# Design review: a minibinder for the Thoeris protein ThsB

The starting design is a 64-residue minibinder that lays two helices and their connecting loop against a largely helical surface. Its target is the Thoeris protein ThsB, a TIR-like domain-containing protein from Pseudomonadota.

Target sequence: MRALWRQKGEKMAKTRVFTSFDFDHDEDLRNLLVGQSKNQDSPFELADWSVKEHMTGDWKAKVRTRIRSAQQVIIICGEYTHTATGVSAELDIAKEEKKPYFLLWGRSSKTCMKPVSALAQDKIYKWTWDNLKSLIGGAR

Starting design: VSARERRIAEIRSDLARLRRNMRGLQRLAAGFEPGSIMRQSVNTAMAIYAAEIRELEEELAALQ

The two are predicted to dock like this:
Amino acid sequence: MRALWRQKGEKMAKTRVFTSFDFDHDEDLRNLLVGQSKNQDSPFELADWSVKEHMTGDWKAKVRTRIRSAQQVIIICGEYTHTATGVSAELDIAKEEKKPYFLLWGRSSKTCMKPVSALAQDKIYKWTWDNLKSLIGGAR
Amino acid sequence: VSARERRIAEIRSDLARLRRNMRGLQRLAAGFEPGSIMRQSVNTAMAIYAAEIRELEEELAALQ
Repeated sequence: MRALWRQKGEKMAKTRVFTSFDFDHDEDLRNLLVGQSKNQDSPFELADWSVKEHMTGDWKAKVRTRIRSAQQVIIICGEYTHTATGVSAELDIAKEEKKPYFLLWGRSSKTCMKPVSALAQDKIYKWTWDNLKSLIGGAR
Repeated sequence: VSARERRIAEIRSDLARLRRNMRGLQRLAAGFEPGSIMRQSVNTAMAIYAAEIRELEEELAALQ
């Protein structure tokens, strides 16, 4: 029926996500997330920008605009994320903009680090496809 | 530097980045079980970037 079609279409609308990651060490993990966003049952799409600009005021303003347009922020945590000042700045912007965010444990066999701007209570969640879908849906 | 030369340099830079991404994805895939959804997701990303590489290679060839 037309009502069911409209409700189904609205419930299947994808969440727009901004992804923050350590460009120097963890670009492979961002690329995994790109692949996951294309899964047939994916609940999300990425705000697709592939290259960070220089650390200028213009850079942070562009990032803020992209975070404002996103519905959630994903922080990919790898072995060196505590040294990634860009990730810490992006998380600070997400907090300033009151944007929901969560942290993913990017490498299952490694110790993954929070960005220095993360809160003590911020959990780093296990990265599986089922868990990622639940996290996007608000189960955190 | 001409617009053509600037575009050639941009393409070469983008190709280097995309090829590095492909190598990283290949290494990441090796850590997932064959046929798993996680490995399928890596393969999907590789297909996307392979298509981008082909398009840039065609543009580069046309500029040379």

On the binder's first helix, Asn21, Leu25 and Leu28 follow the target from Glu27 to Leu32, while binder Arg17 sits near the like-charged target Arg30. Phe32, in the binder's loop, rests on target Leu32. The second helix places Ile37 and Met38 against target Trp129 and Thr128, then runs Ser41, Thr44, Ile48 and Tyr49 along the target between Asn39 and Asn31.

All structures and outcomes here come from comparing computed models, not from measurement. Each candidate mutates the best binder so far, called the reference, and is judged against it.

## 1. A51G

A51G is predicted to be neutral. Neither alanine nor glycine makes steady contact with the target from this second-helix position, and the starting design remains the reference.

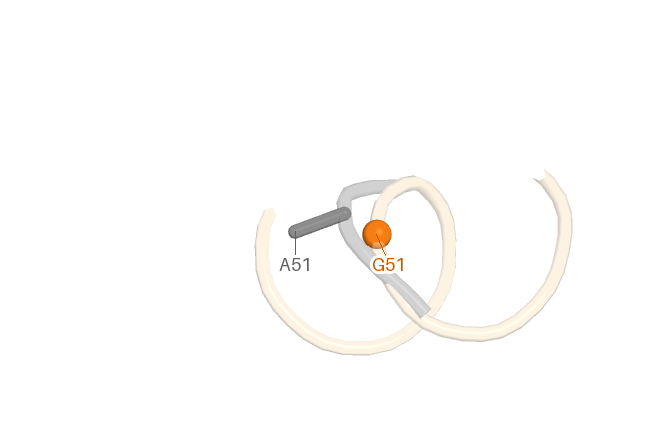
Close-up of A51G, with the old side chain gray and the new one orange; target residues, blue in other close-ups, are too distant to appear. Dashes in these pictures mark polar contacts in a single prediction; some don't hold up in repeat predictions, and the text doesn't count them.

## 2. S41A

By the model, S41A leaves the design about as likely to bind, and it is not kept. Alanine gives up serine's hydrogen bond to target Asn39, stays against Gln36 and adds contact with Gly35. That bond appears dispensable, or the new packing offsets its loss.

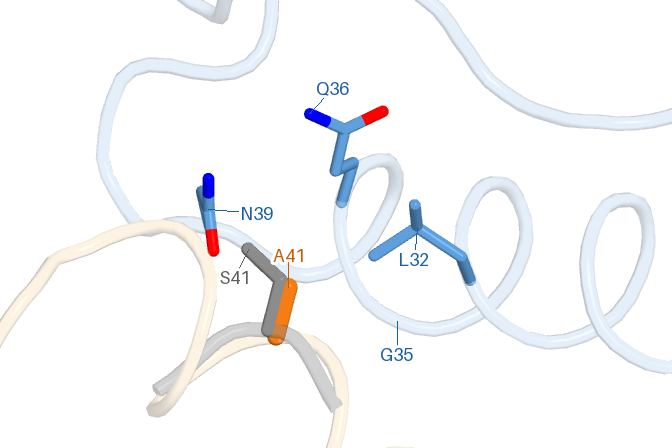
S41A beside target Leu32, Gly35, Gln36 and Asn39.

## 3. Y49V

Y49V is predicted to be beneficial, and this candidate becomes the reference. Tyrosine lies against target Asn31 and hydrogen-bonds to it, whereas valine only grazes it.

Elsewhere, binder Arg17 gains contact with target Glu27, binder Leu25 with Asp28, and binder Met38 with Trp129, while binder Leu28 and Phe32 lose target Leu32. Removing the bulky ring may let the helices settle into a better overall fit.

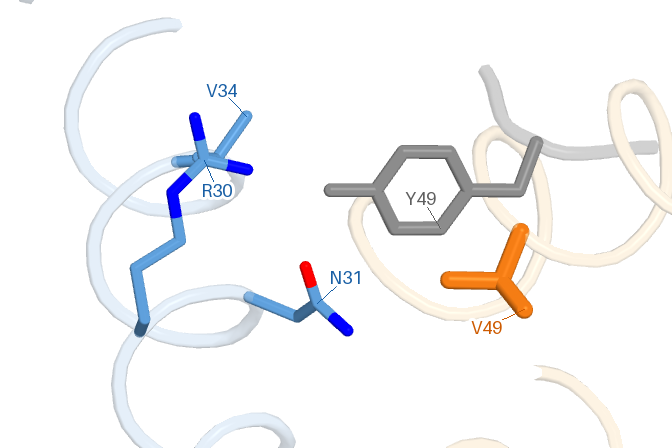
Y49V with target Arg30, Asn31 and Val34.

## 4. S41G and V42A

Together, S41G and V42A make the design more likely to bind, by the model, and both join Y49V in the reference. Position 41 loses its hydrogen bond to target Asn39 and most of its contact with Gln36, and position 42 now only brushes target Leu32.

In exchange, binder Leu25 and Phe32 meet target Leu32 and binder Met38 reaches target Gln36, though binder Ala45 loses target Asn31. Smaller residues on the second helix plausibly let their neighbors approach the target, but neither mutation can be credited alone.

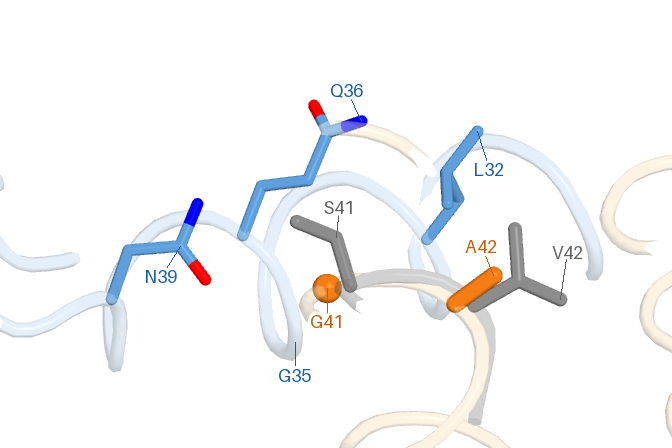
S41G and V42A facing target Leu32, Gly35, Gln36 and Asn39.

## 5. N21P and I48L

The pairing of N21P and I48L is predicted to be deleterious. Proline touches target Glu27 and Asp28 but lacks asparagine's hydrogen bond to Glu27, while position 48 trades a glancing contact with target Val34 for packing against Lys38.

The salt bridge from binder Asp14 to target Lys52 also disappears, as does the packing of binder Arg17 against target Glu27. Proline may distort the first helix, although its effect is not separated from leucine's.

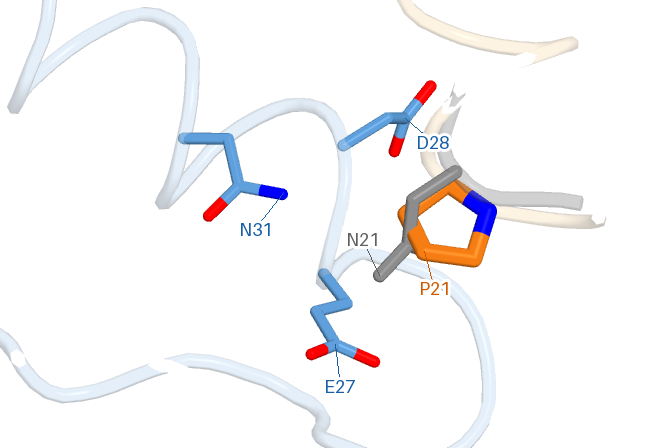
N21P near target Glu27, Asp28 and Asn31.

## 6. D14E and Q40M

D14E with Q40M is predicted to be harmless, and the reference stands. The longer glutamate keeps the charge but loses the salt bridge to target Lys52, suggesting that the bridge is not essential. Position 40 only skims target Asn39 with either side chain.

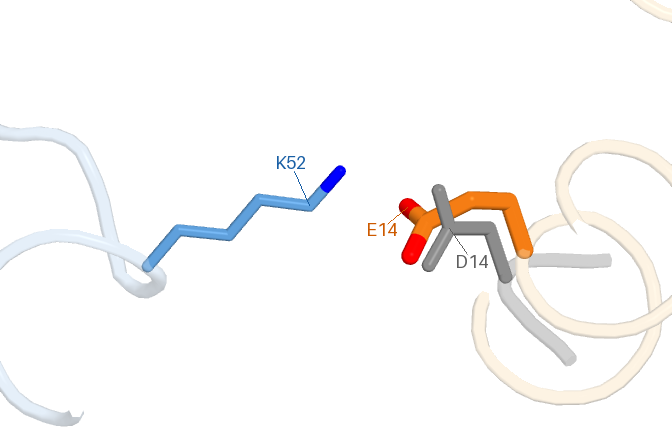
D14E next to target Lys52.

## 7. G41I and A51R

A candidate carrying G41I and A51R is less likely to bind, by the model. Isoleucine presses against target Gly35, Gln36 and Trp129, where glycine makes only light contacts, and position 51 still has no steady partner.

Binder Met38 loses target Gln36 and Trp127, and binder Thr44 loses target Gly35. The branched isoleucine probably acts as a wedge, though a contribution from A51R cannot be excluded.

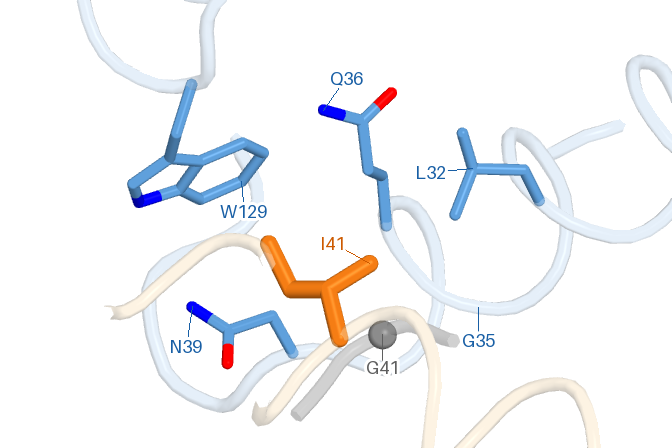
G41I among target Leu32, Gly35, Gln36, Asn39 and Trp129.

## 8. L28F

L28F is predicted to be harmful. Leucine on the first helix rests against target Leu29, whereas phenylalanine meets Leu32 instead. Both side chains are hydrophobic, so the cost probably reflects the ring's size or shape.

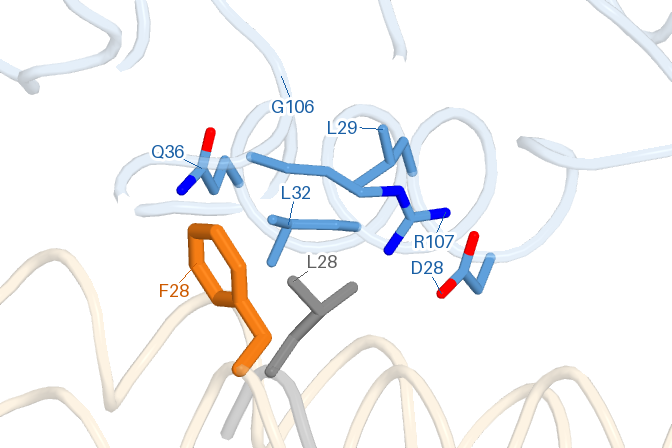
L28F with nearby target residues, including Asp28, Leu29, Leu32 and Arg107.

## 9. R17L and T44M

Combining R17L with T44M lowers the modelled likelihood of binding. Arginine lies against target Phe23 and Glu27 and forms a salt bridge with the latter; leucine hardly reaches Glu27. Methionine preserves threonine's contacts with target Gly35 and Lys38. Losing arginine's reach and charge is the likelier cause, but neither mutation is tested alone.

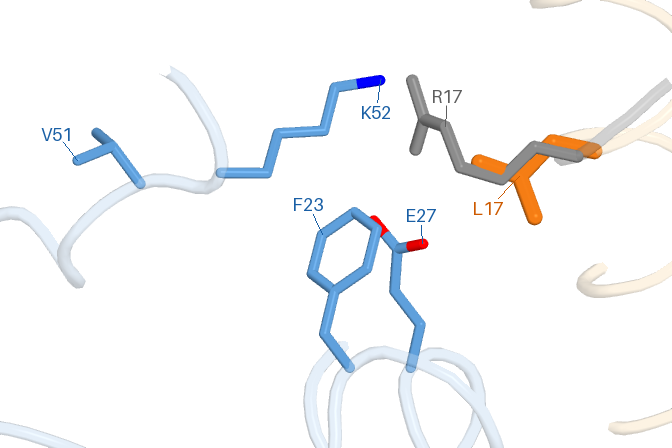
R17L with target Phe23, Glu27, Val51 and Lys52.

## 10. D14K and I37R

The predicted effect of D14K plus I37R is neutral, so neither is carried forward. Lysine gives up the salt bridge to target Lys52 and merely brushes Glu53. Arginine retains isoleucine's contact with target Trp129, adding a backbone hydrogen bond with Asn39 and a salt bridge with Asp41. Binder Met38 loses target Gln36. These gains and losses may cancel.

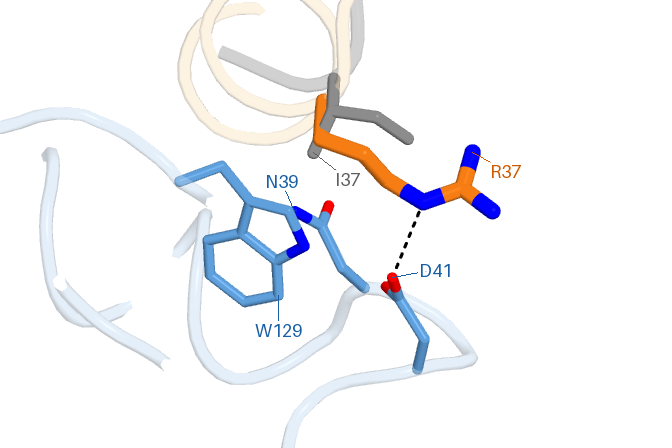
I37R beside target Asn39, Asp41 and Trp129.

## 11. N21F and M38Y

With N21F and M38Y, the design is far less likely to bind, by the model. In the reference, binder Asn21 hydrogen-bonds to target Glu27, and binder Met38 nestles among target Gln36, Trp127, Thr128 and Trp129.

The candidate cannot be placed reliably, so there are no new contacts to explain the result. A rigid ring may not fit where flexible methionine does, but either mutation could be responsible.

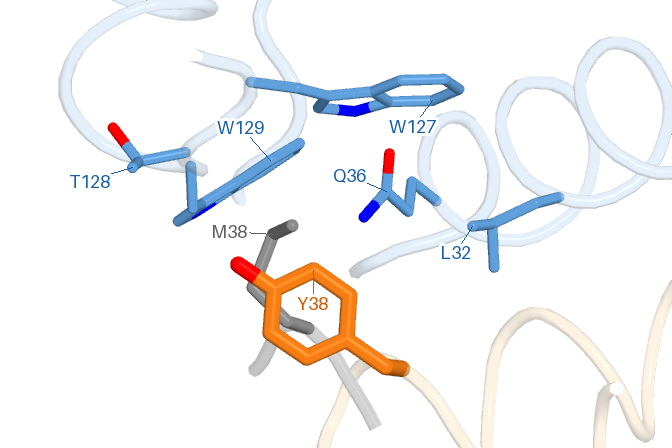
M38Y with target Leu32, Gln36, Trp127, Thr128 and Trp129.

## 12. F32Y and Q40R

F32Y and Q40R are jointly predicted to be harmless, leaving the reference unchanged. Tyrosine in the loop touches target Leu32 more lightly than phenylalanine does, and position 40 stays at the fringe of target Asn39. Binder Ile37 gains contact with that asparagine, without evident net benefit.

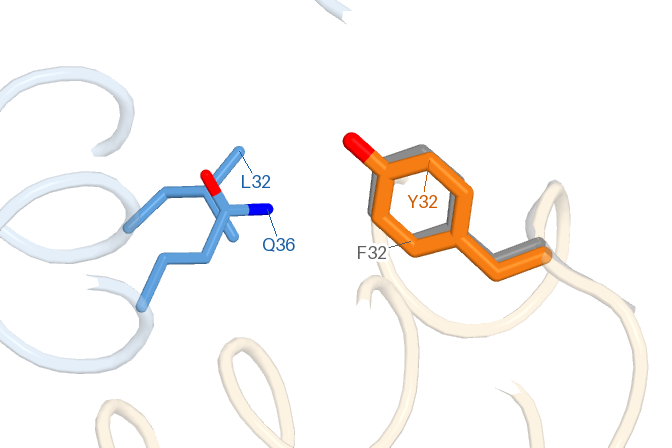
F32Y near target Leu32 and Gln36.

## 13. L25R

L25R is predicted to be strongly deleterious. Leucine sits against target Asn31 and Leu32, in the middle of the first helix's contact face. With arginine, the model finds no dependable arrangement of the complex. A reasonable inference is that this close-packed site cannot accommodate a long, charged side chain.

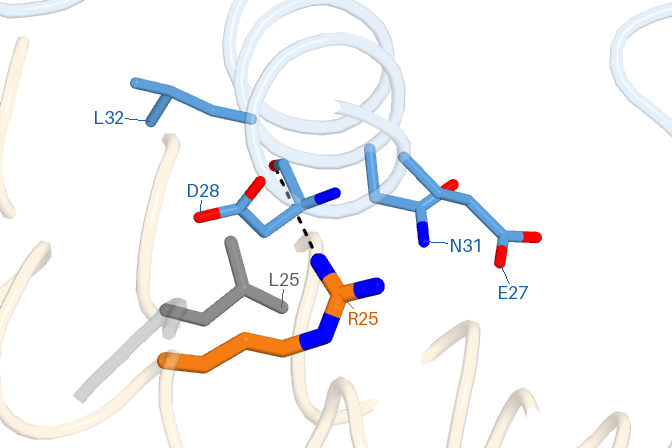
L25R with target Glu27, Asp28, Asn31 and Leu32.

## 14. I48M

I48M makes no appreciable difference to predicted binding. Methionine settles against target Val34, which isoleucine scarcely reaches, but the fuller contact does not earn it a place in the reference.

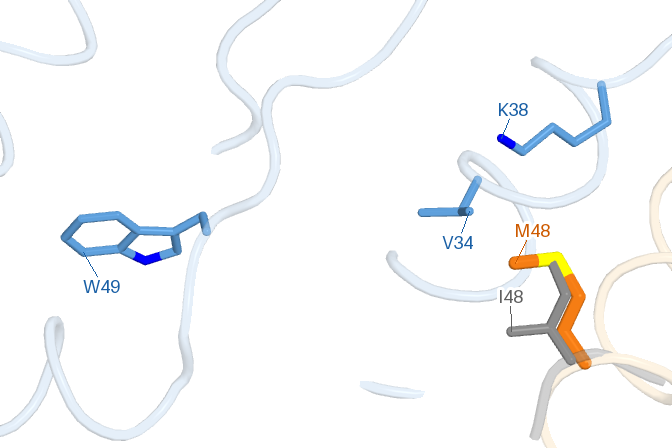
I48M alongside target Val34, Lys38 and Trp49.

## 15. T44V

The model rates T44V as neutral, and threonine stays. Valine has a similar branched shape and keeps the contacts with target Gly35 and Lys38, suggesting that the hydroxyl contributes little.

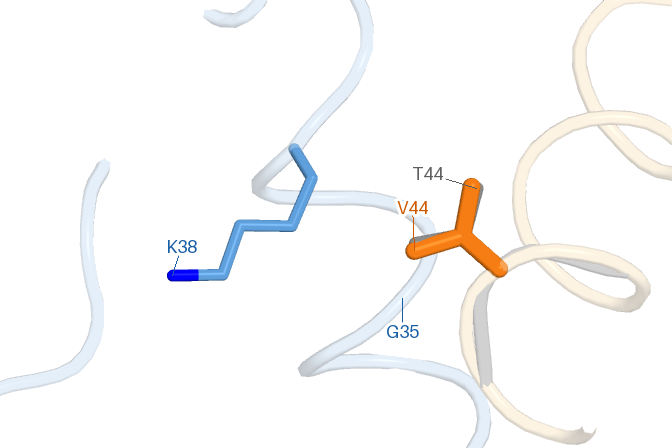
T44V opposite target Gly35 and Lys38.

## 16. N21V

After N21V, the design is about as likely to bind as the reference, by the model. Valine loses the hydrogen bond to target Glu27 but lies against Glu27, Asp28 and Asn31. Broader packing may compensate for the missing bond; the mutation is not retained.

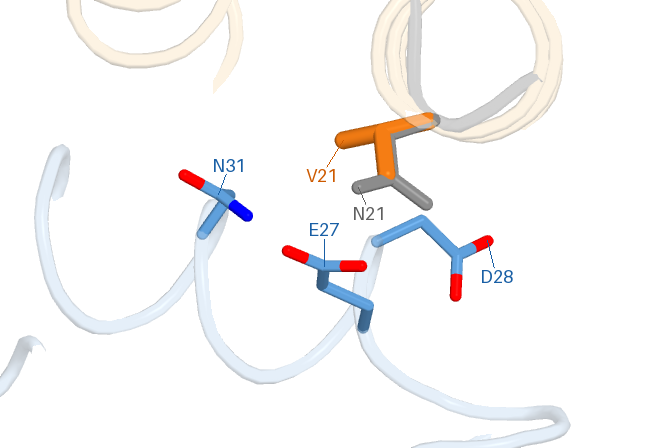
N21V beside target Glu27, Asp28 and Asn31.

## 17. F32I

F32I is predicted to be neutral and is not adopted. Isoleucine loses phenylalanine's contact with target Leu32 and finds no steady replacement, while binder Met38 gains a backbone hydrogen bond with target Gln36. The loop's aromatic contact seems replaceable.

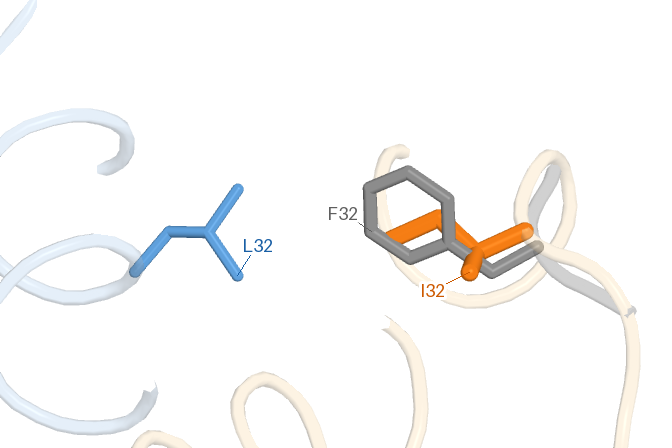
F32I with target Leu32.

## The final design and what the target wants

The best design is candidate 4, carrying S41G, V42A and Y49V. By the model, it is far more likely to bind than the starting design, and its interface is predicted with confidence.

Final design: VSARERRIAEIRSDLARLRRNMRGLQRLAAGFEPGSIMRQGANTAMAIVAAEIRELEEELAALQ

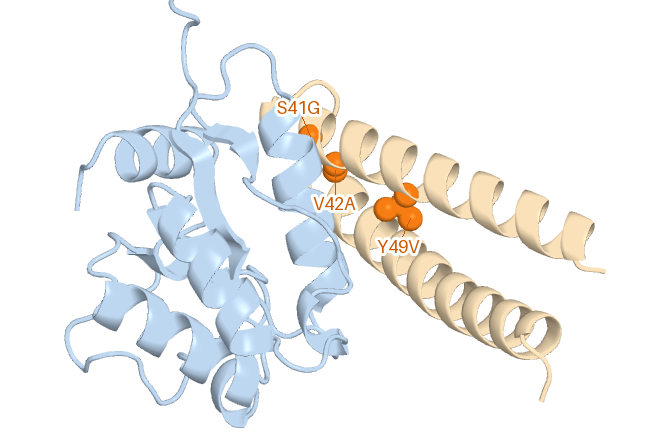
The final complex, with the target pale blue, the binder pale orange and the side chains changed by S41G, V42A and Y49V as orange spheres.

On the binder's first helix, the predictions favor leucine at 25 against target Asn31 and Leu32, and leucine at 28 against target Leu29. They also appear to favor a long, positive side chain at 17 for target Glu27 and, on the second helix, flexible methionine at 38 against target Gln36 and Trp127 to Trp129, although both conclusions rest on paired mutations. Binder Ile37 and Thr44 extend the interface to target Trp129, Gly35 and Lys38, with valine serving equally at 44.

Where the second helix passes close to the target, the predictions favor smaller residues: glycine at 41 together with alanine at 42, and valine over tyrosine at 49. Binder positions 14, 32, 40, 48 and 51 each tolerate some substitution, as do 21 with valine and 37 with arginine, but none of these changes brings a predicted gain.

The clearest changes to avoid are arginine at 25 and phenylalanine at 28. Paired mutations also cast suspicion on leucine at 17, proline or phenylalanine at 21, tyrosine at 38 and isoleucine at 41. Overall, the modelled interface seems to depend more on a close fit of both helices than on any individual hydrogen bond.